# Substitutions in a minibinder against a nuclear transport factor 2 family protein

The target is a nuclear transport factor 2 family protein from Alphaproteobacteria.

Target sequence: MTTADLAERFLRALETRDVEQIIPLWNDNGVMEFPYVPEGSPSRFEGVDAIRTTLASAFVQRTMMSFFDVTSYQAVDPNFAFVEFKGDMTLQSGAPYNNTYIAKVEARDGKLIHFKEFFNPLVDLAAGNPREAENQ

Starting binder sequence: SREERERRYEREYLERVREAFEKYVEALRASDGSDESREEIEKALERALKIAKVVYVAQLRGVLIPL

Computed backbone of the complex, before any changes:
């Protein structure tokens, strides 16, 4: 299984919104990282316990998650890949959250060791700061 | 309004905390009483409370937990 294949398996596991289907894909010392989170919020989650907590927390905010337009690029170094993808998600409020992503993925011993995800921060900020309905 | 949203976030947080303790009590009642079972039940409570806090802080900051 290539690093690209592992990354795609991880995206499909995320769609279940069940941390127990996701954690087995990770090395215990894995790092999930989000360089574009707003200043003052955690951007780096080190170790399987931190990853479990942040994923479970993200799933509280979302009632549906689907990823599509997934394009993977296997690097010459077999431990690295890049993946571009789009998300189709529904938030607890019922509002849509549809972001666009690229991630750098590192595998070790057939499991994830580093997943660095770059999401569109303007889409994220708009979803986290909805405008009041009376203005519309 | 912002004030109305923040009051809602607080109610949701308190509801999640209440639910976490209810599940904890139910798990203790169903337990075989072993030290191993009790430790797992306590870790589950701790995790649930952490998740409730993480979600609430994110809501107050106006951010989504990244994914």
């Amino acid at each position: 299984m290539t690093t690209a294949d592992l990354a795609e398996r991880f995206l499909r596991a995320l769609e279940t919104r069940d941390v127990e289907q996701i954690i087995p894909l990770w090395n215990d010392n894995g790092v999930m990282e989000f360089p574009y989170v707003p200043e003052g919020s955690p951007s780096r989650f080190e170790g399987v316990d931190a990853i479990r907590t942040t994923l479970a927390s993200a799933f509280v905010q979302r009632t549906m998650m689907s990823f599509f337009d997934v394009t993977s690029y296997q690097a010459v170094d077999p431990n690295f890949a890049f993946v571009e993808f789009k998300g189709d998600m529904t938030l607890q409020s019922g509002a849509p959250y549809n972001n666009t992503y690229i991630a750098k993925v590192e595998a070790r011993d057939g499991k994830l060791i580093h997943f660095k995800e770059f999401f569109n921060p303007l889409v994220d900020l708009a979803a986290g700061n909805p405008r009041e309905a009376e203005n519309q | 309004s912002r004030e109305e949203r923040e009051r809602r976030y607080e109610r949701e947080y308190l509801e999640r905390v209440r639910e976490a303790f209810e599940k904890y009590v139910e798990a203790l009642r169903a337990s075989d009483g072993s030290d191993e079972s009790r430790e797992e039940i306590e870790k589950a409570l701790e995790r649930a409370l952490k998740i409730a806090k993480v979600v609430y802080v994110a809501q107050l900051r106006g951010v989504l937990i990244p994914l």

Nothing here is measured in the lab: every structure is predicted, and every effect is judged by how the modelled interface scores.

1. V63N+L67E is predicted to strongly destabilize the complex relative to the starting binder, the initial template. In the template's C-terminal loop, V63 rests on target P38, and L67 sits among target L14, A58, F59, R62 and M65. The variant cannot be placed reliably. A carboxylate in these mostly nonpolar surroundings is probably costly, though V63N may contribute.

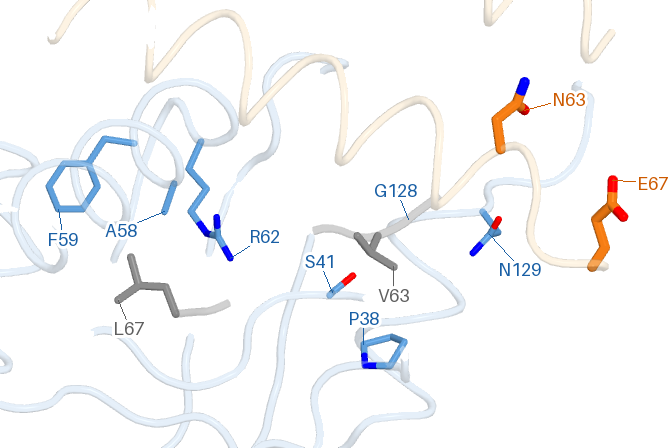
V63N+L67E overlaid on the template's pose near target P38, A58, F59 and R62, with old side chains gray, new ones orange and target residues blue. Dashes in these pictures mark polar contacts in a single prediction; a bond that most other predictions lack is treated as absent in the text.

2. L64H+I65T underperforms the template by a wide margin in silico. Binder L64 lies against target L91, Y97 and A127, while its loop neighbor I65 meets target S57, A58 and Q61. With both made more polar, no dependable binding mode emerges, suggesting that at least one needs its hydrocarbon surface.

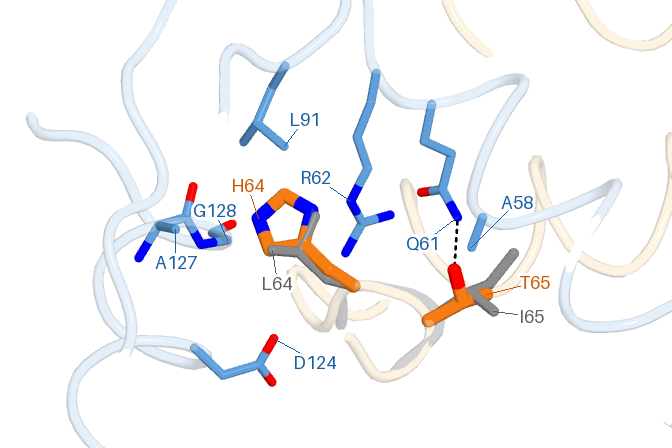
L64H+I65T with target A58, Q61, L91 and A127.

3. V55T+G62S is far inferior by the score. Template V55, on helix 2, contacts target S57 and V60, and the backbone of binder G62 hydrogen-bonds to target N129. The variant's placement is uncertain. Threonine adds polarity to a nonpolar contact, and serine may restrict a turn that glycine allows.

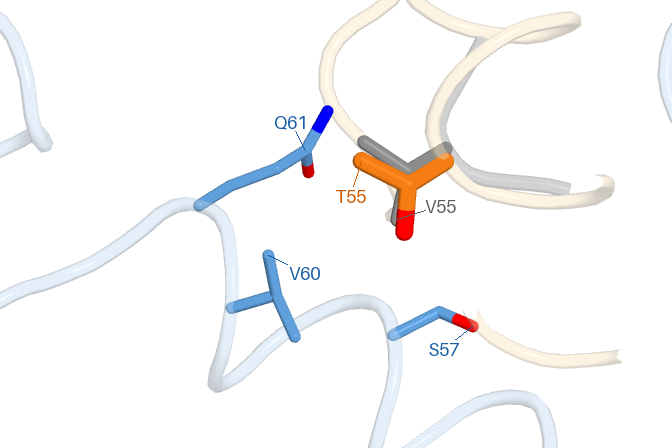
V55T beside target S57, V60 and Q61.

4. I51Q+I65L is predicted to destabilize the complex greatly. On helix 2, Q51 keeps the isoleucine's contact with target A56 but loses target S57. Binder L65 retains all the partners of I65, including backbone hydrogen bonds to target Q61 and R62, while nearby loop contacts shift. These modest changes do not readily explain so large a drop.

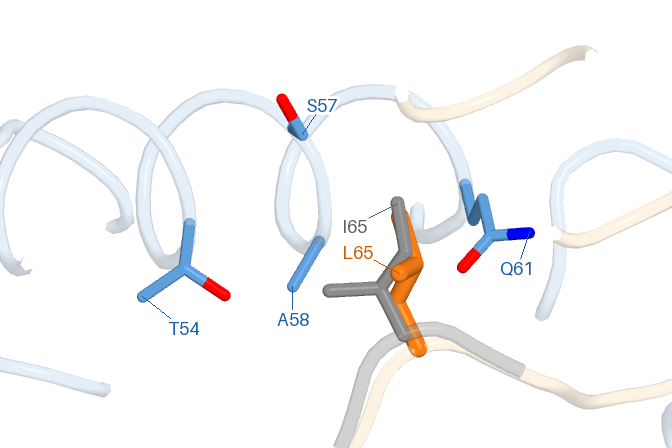
I65L among target T54, S57, A58 and Q61.

5. I51Y+R61T underperforms badly in silico. On the template's helix 2, I51 covers target A56 and S57, and R61 hydrogen-bonds to the backbone of target G40. Tyrosine may be too bulky for the space between the binder and target helices, but the variant yields no trustworthy structure to check this against.

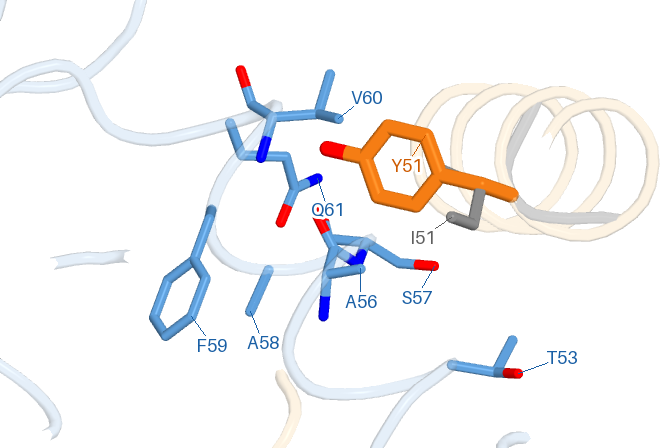
I51Y superimposed on the template's pose, near target T53, A56 and S57.

6. With I51N+L64E, the binder is much inferior by the score. Both substitutions remove branched hydrocarbons, one facing target A56 and S57, the other target L91, Y97 and A127. The docking becomes uncertain, plausibly because asparagine and glutamate are costly to strip of water.

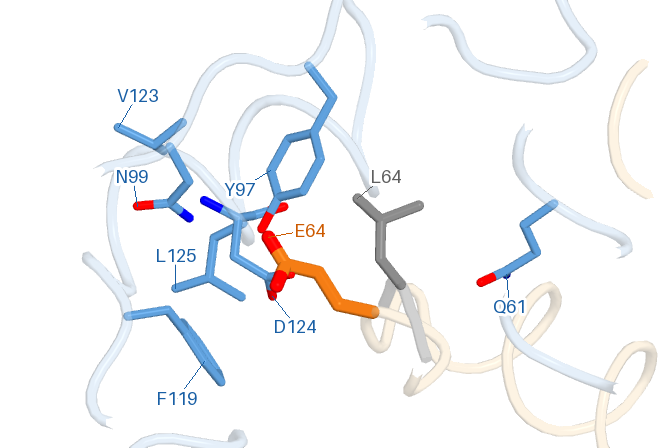
L64E laid onto the template's pose, with target Y97, F119 and D124.

7. V55K+L67R is predicted to destabilize the complex severely. Long cationic side chains replace the valine beside target V60 and the leucine beside target L14, F59 and M65. No convincing pose results, and a mismatch between charge and these nonpolar surfaces is a likely cause.

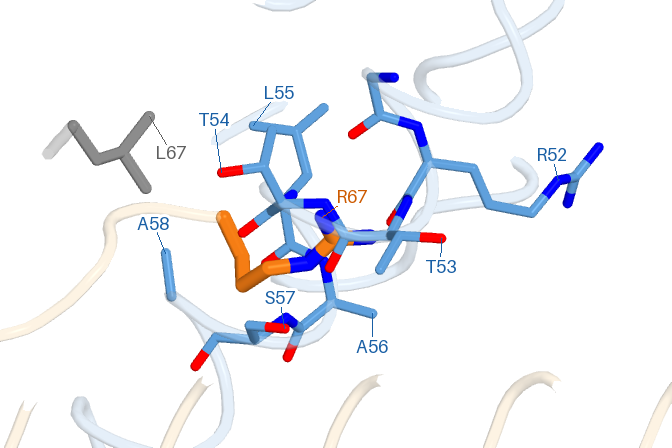
L67R overlaid on the template's pose, alongside target T54, L55 and A58.

8. V54T+L64A substantially underperforms in silico. On helix 2, T54 contacts target S57 just as valine does. Binder A64 keeps target Y97 and gains a backbone hydrogen bond to target D124, but no longer reaches target L91 or A127. The lost packing seems the likelier cause, although the substitutions are not tested separately.

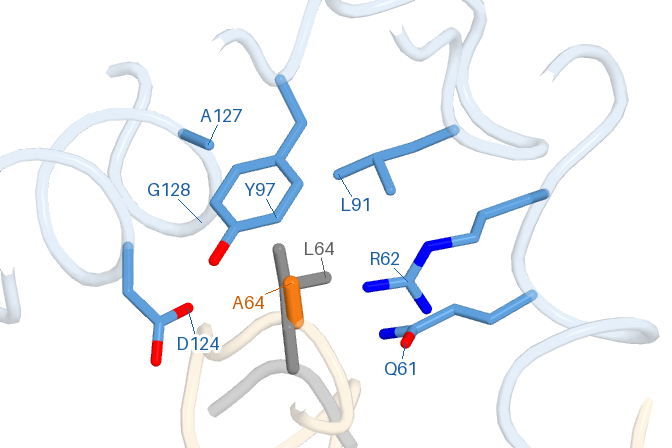
L64A facing target L91, Y97, D124 and A127.

9. R61A+L64I outperforms the template in silico, and both substitutions are carried forward. Binder A61 gives up the hydrogen bond to target G40 and only grazes target S41. Binder I64 keeps target L91, Y97 and A127, adds target D124 and G128, and forms a backbone hydrogen bond to D124. Binder R5, on helix 1, also gains contact with target P130. Isoleucine's branching may fit this patch more fully, but R61A could share the credit.

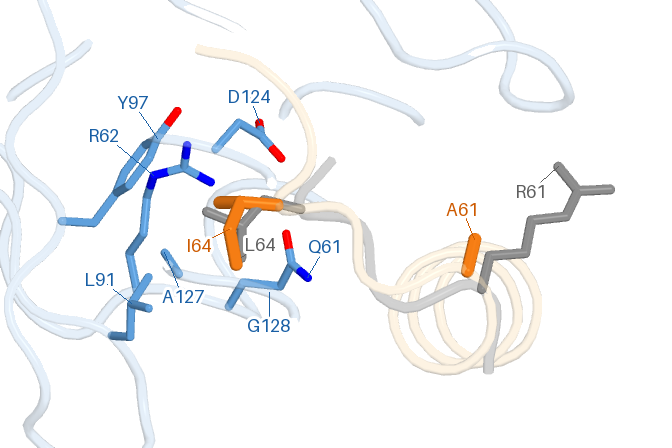
R61A+L64I with target L91, Y97, D124, A127 and G128.

10. A61F+L67H is far inferior to the new template by the score. In that template, L67 nestles against target L14, F34, M65 and E117, with backbone hydrogen bonds to target R62 and Y101. The variant has no well-defined placement. Histidine may be too polar for this pocket, or phenylalanine may crowd the target loop around S41.

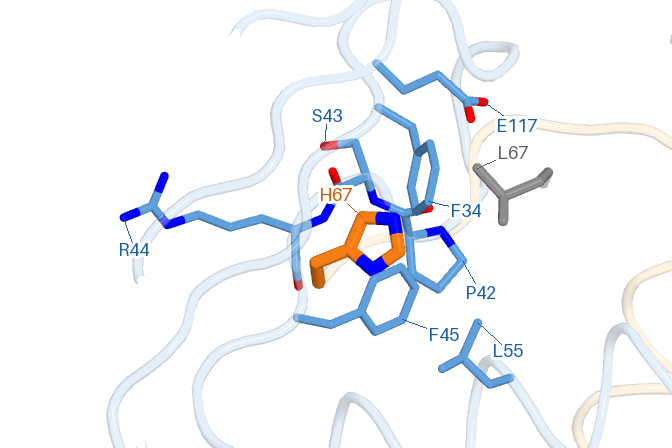
L67H superimposed on the template's pose, near target F34, F45, L55 and E117.

11. E4Q+L67Q is predicted to destabilize the complex sharply. E4Q removes a negative charge on helix 1 close to target E132, which should in principle ease repulsion. L67Q, however, swaps the pocket leucine for a polar amide, which probably outweighs any relief. The resulting geometry is too uncertain to interpret.

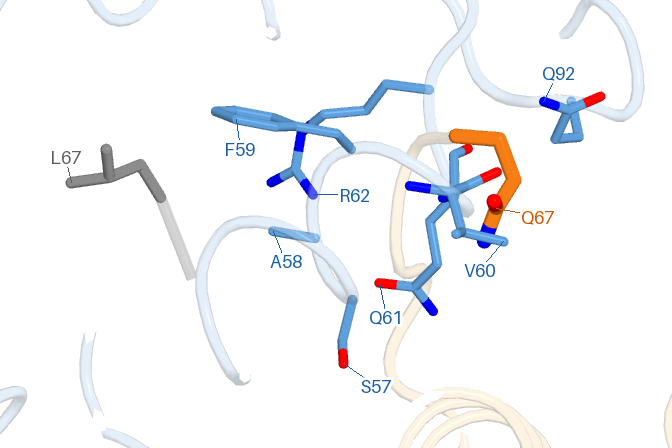
L67Q laid onto the template's pose, beside target A58, F59 and R62.

12. Q59L+L67K underperforms heavily in silico. Binder Q59, on helix 2, makes only glancing contact with target Q61, whereas binder L67 is well surrounded. No reliable complex is modelled. Lysine seems the likelier culprit, even with target E117 available as a possible charge partner.

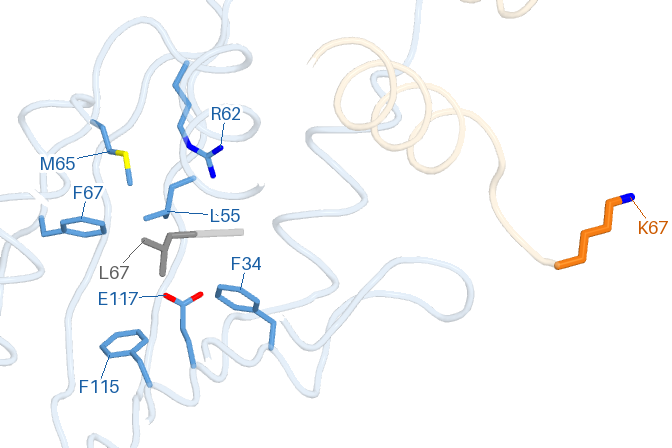
L67K overlaid on the template's pose, with target F34, M65 and E117.

13. By the score, I65H+L67R is greatly inferior. Template I65 leans on target S57, A58 and Q61, and the backbones of both replaced residues hydrogen-bond to the target. The prediction settles on no clear pose, perhaps because these aliphatic side chains help hold the loop in register.

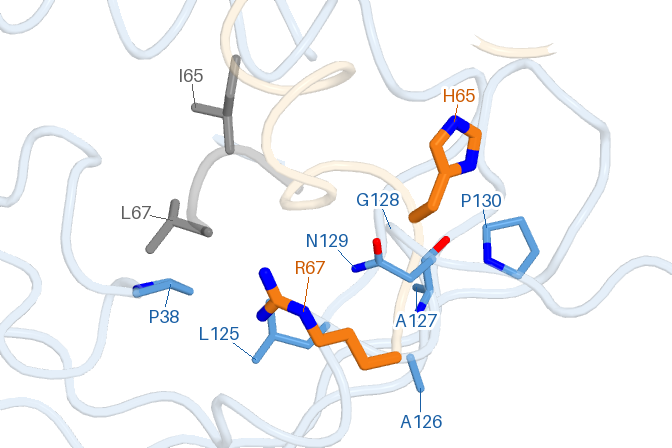
I65H+L67R superimposed on the template's pose, near target P38, L125, G128 and N129.

14. V63G+L67F is predicted to destabilize the complex considerably. The new ring keeps the leucine's nonpolar neighbors and also reaches target F10, F67 and F115, while one backbone hydrogen bond switches from target Y101 to Y97. Binder G63 merely brushes target P38 and loses valine's backbone hydrogen bond to target Q61. Extra pocket contacts are thus no guarantee of improvement: glycine may loosen the loop, or the ring may displace it.

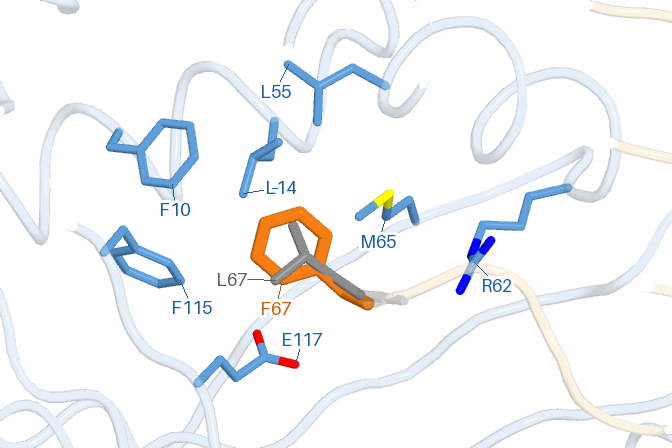
L67F among target F10, L14, M65 and F115.

15. R47F+I51V is predicted to stabilize the complex, and this variant becomes the template. On helix 2, R47 sits close to the like charge of target R52. Binder F47 keeps that contact without the charge and extends over target T53 and A56. The smaller V51 still meets target A56 and S57, though binder L67 loses its backbone hydrogen bond to target Y101. Reduced repulsion and broader packing plausibly explain the gain, but neither substitution is isolated.

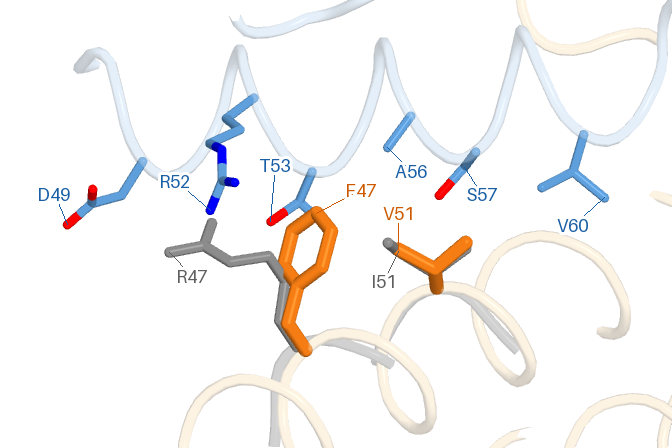
R47F+I51V against target R52, T53, A56 and S57.

16. A61V+L67M performs about level with the template in silico and is not adopted. Binder V61 contacts target G40, where alanine only skims target S41. Template L67 now lies against target A58, F59, R62 and M65, whereas M67 reaches target L14, M32, L55 and M65 and restores the backbone hydrogen bond to target Y101. Flexible, nonpolar methionine appears tolerated, unless the two effects offset each other.

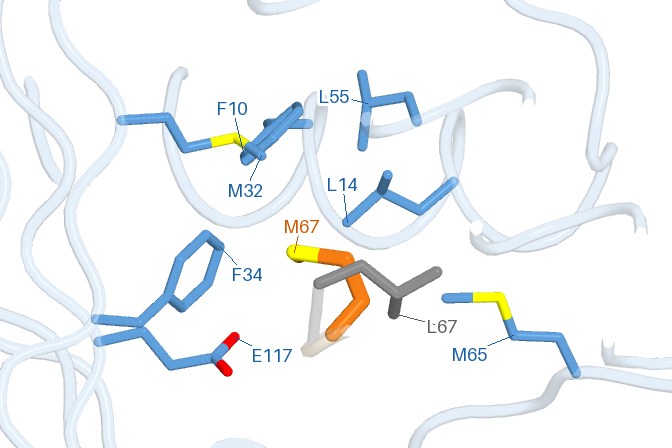
L67M surrounded by target L14, M32, L55 and M65.

17. V55N+V63T is markedly inferior by the score. Binder N55 retains target S57 and V60 and adds a hydrogen bond to the S57 backbone. Binder T63 keeps its backbone hydrogen bond to target Q61 but loses valine's packing against target P38 and S41. Binder R5 also lets go of target P130, and binder I64 loses its hydrogen bond to target D124. The added polar contact apparently cannot repay these losses.

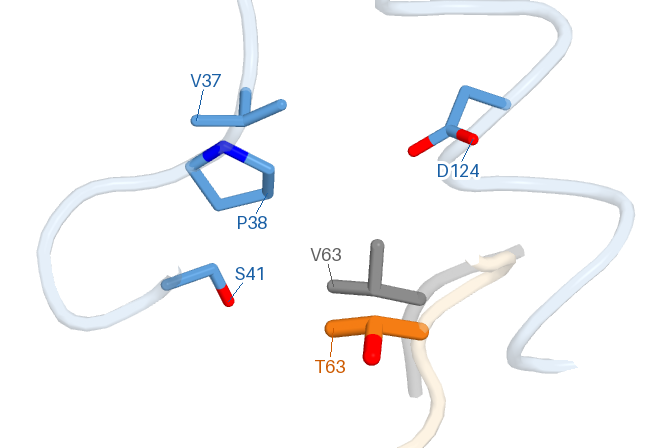
V63T near target V37, P38, S41 and D124.

The best design overall is variant 15, which carries R47F+I51V+R61A+L64I. It far outperforms the starting binder in silico, and its interface is predicted with confidence.

Final binder sequence: SREERERRYEREYLERVREAFEKYVEALRASDGSDESREEIEKALEFALKVAKVVYVAQLAGVIIPL

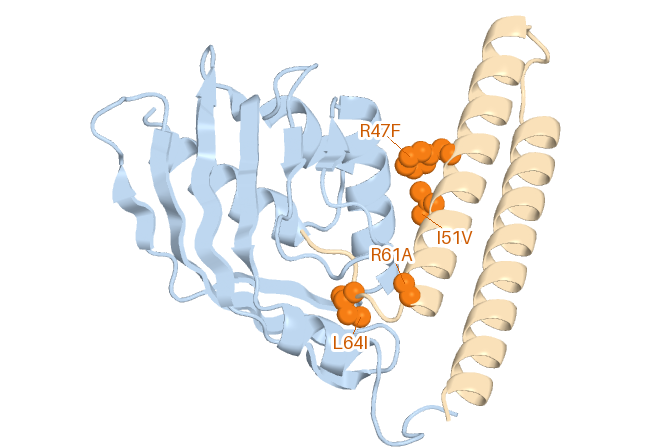
The whole final complex, with the target pale blue, the binder pale orange and the side chains of R47F+I51V+R61A+L64I as orange spheres.

Against this target, the predictions favor a hydrophobic C-terminal loop that also offers backbone hydrogen bonds. Binder V63 covers target P38 and S41, and I64 fills the patch around target L91, Y97 and A127. Binder I65 lies along target S57, A58 and Q61, and the untested P66 meets target F34, V37 and F119. Binder position 67 suits leucine or, apparently, methionine. Just ahead of these residues, the best design keeps glycine at 62 and does without arginine at 61.

On helix 2, the predictions favor a nonpolar face against the target helix from R52 to V60: an uncharged aromatic at binder position 47 and compact aliphatic residues at 51, 54 and 55. They disfavor polar or charged replacements at 51, 55, 63, 64, 65 and 67, as well as trimming 63 or 64 to a very small residue. Because every variant pairs two substitutions, each single-position preference remains an inference.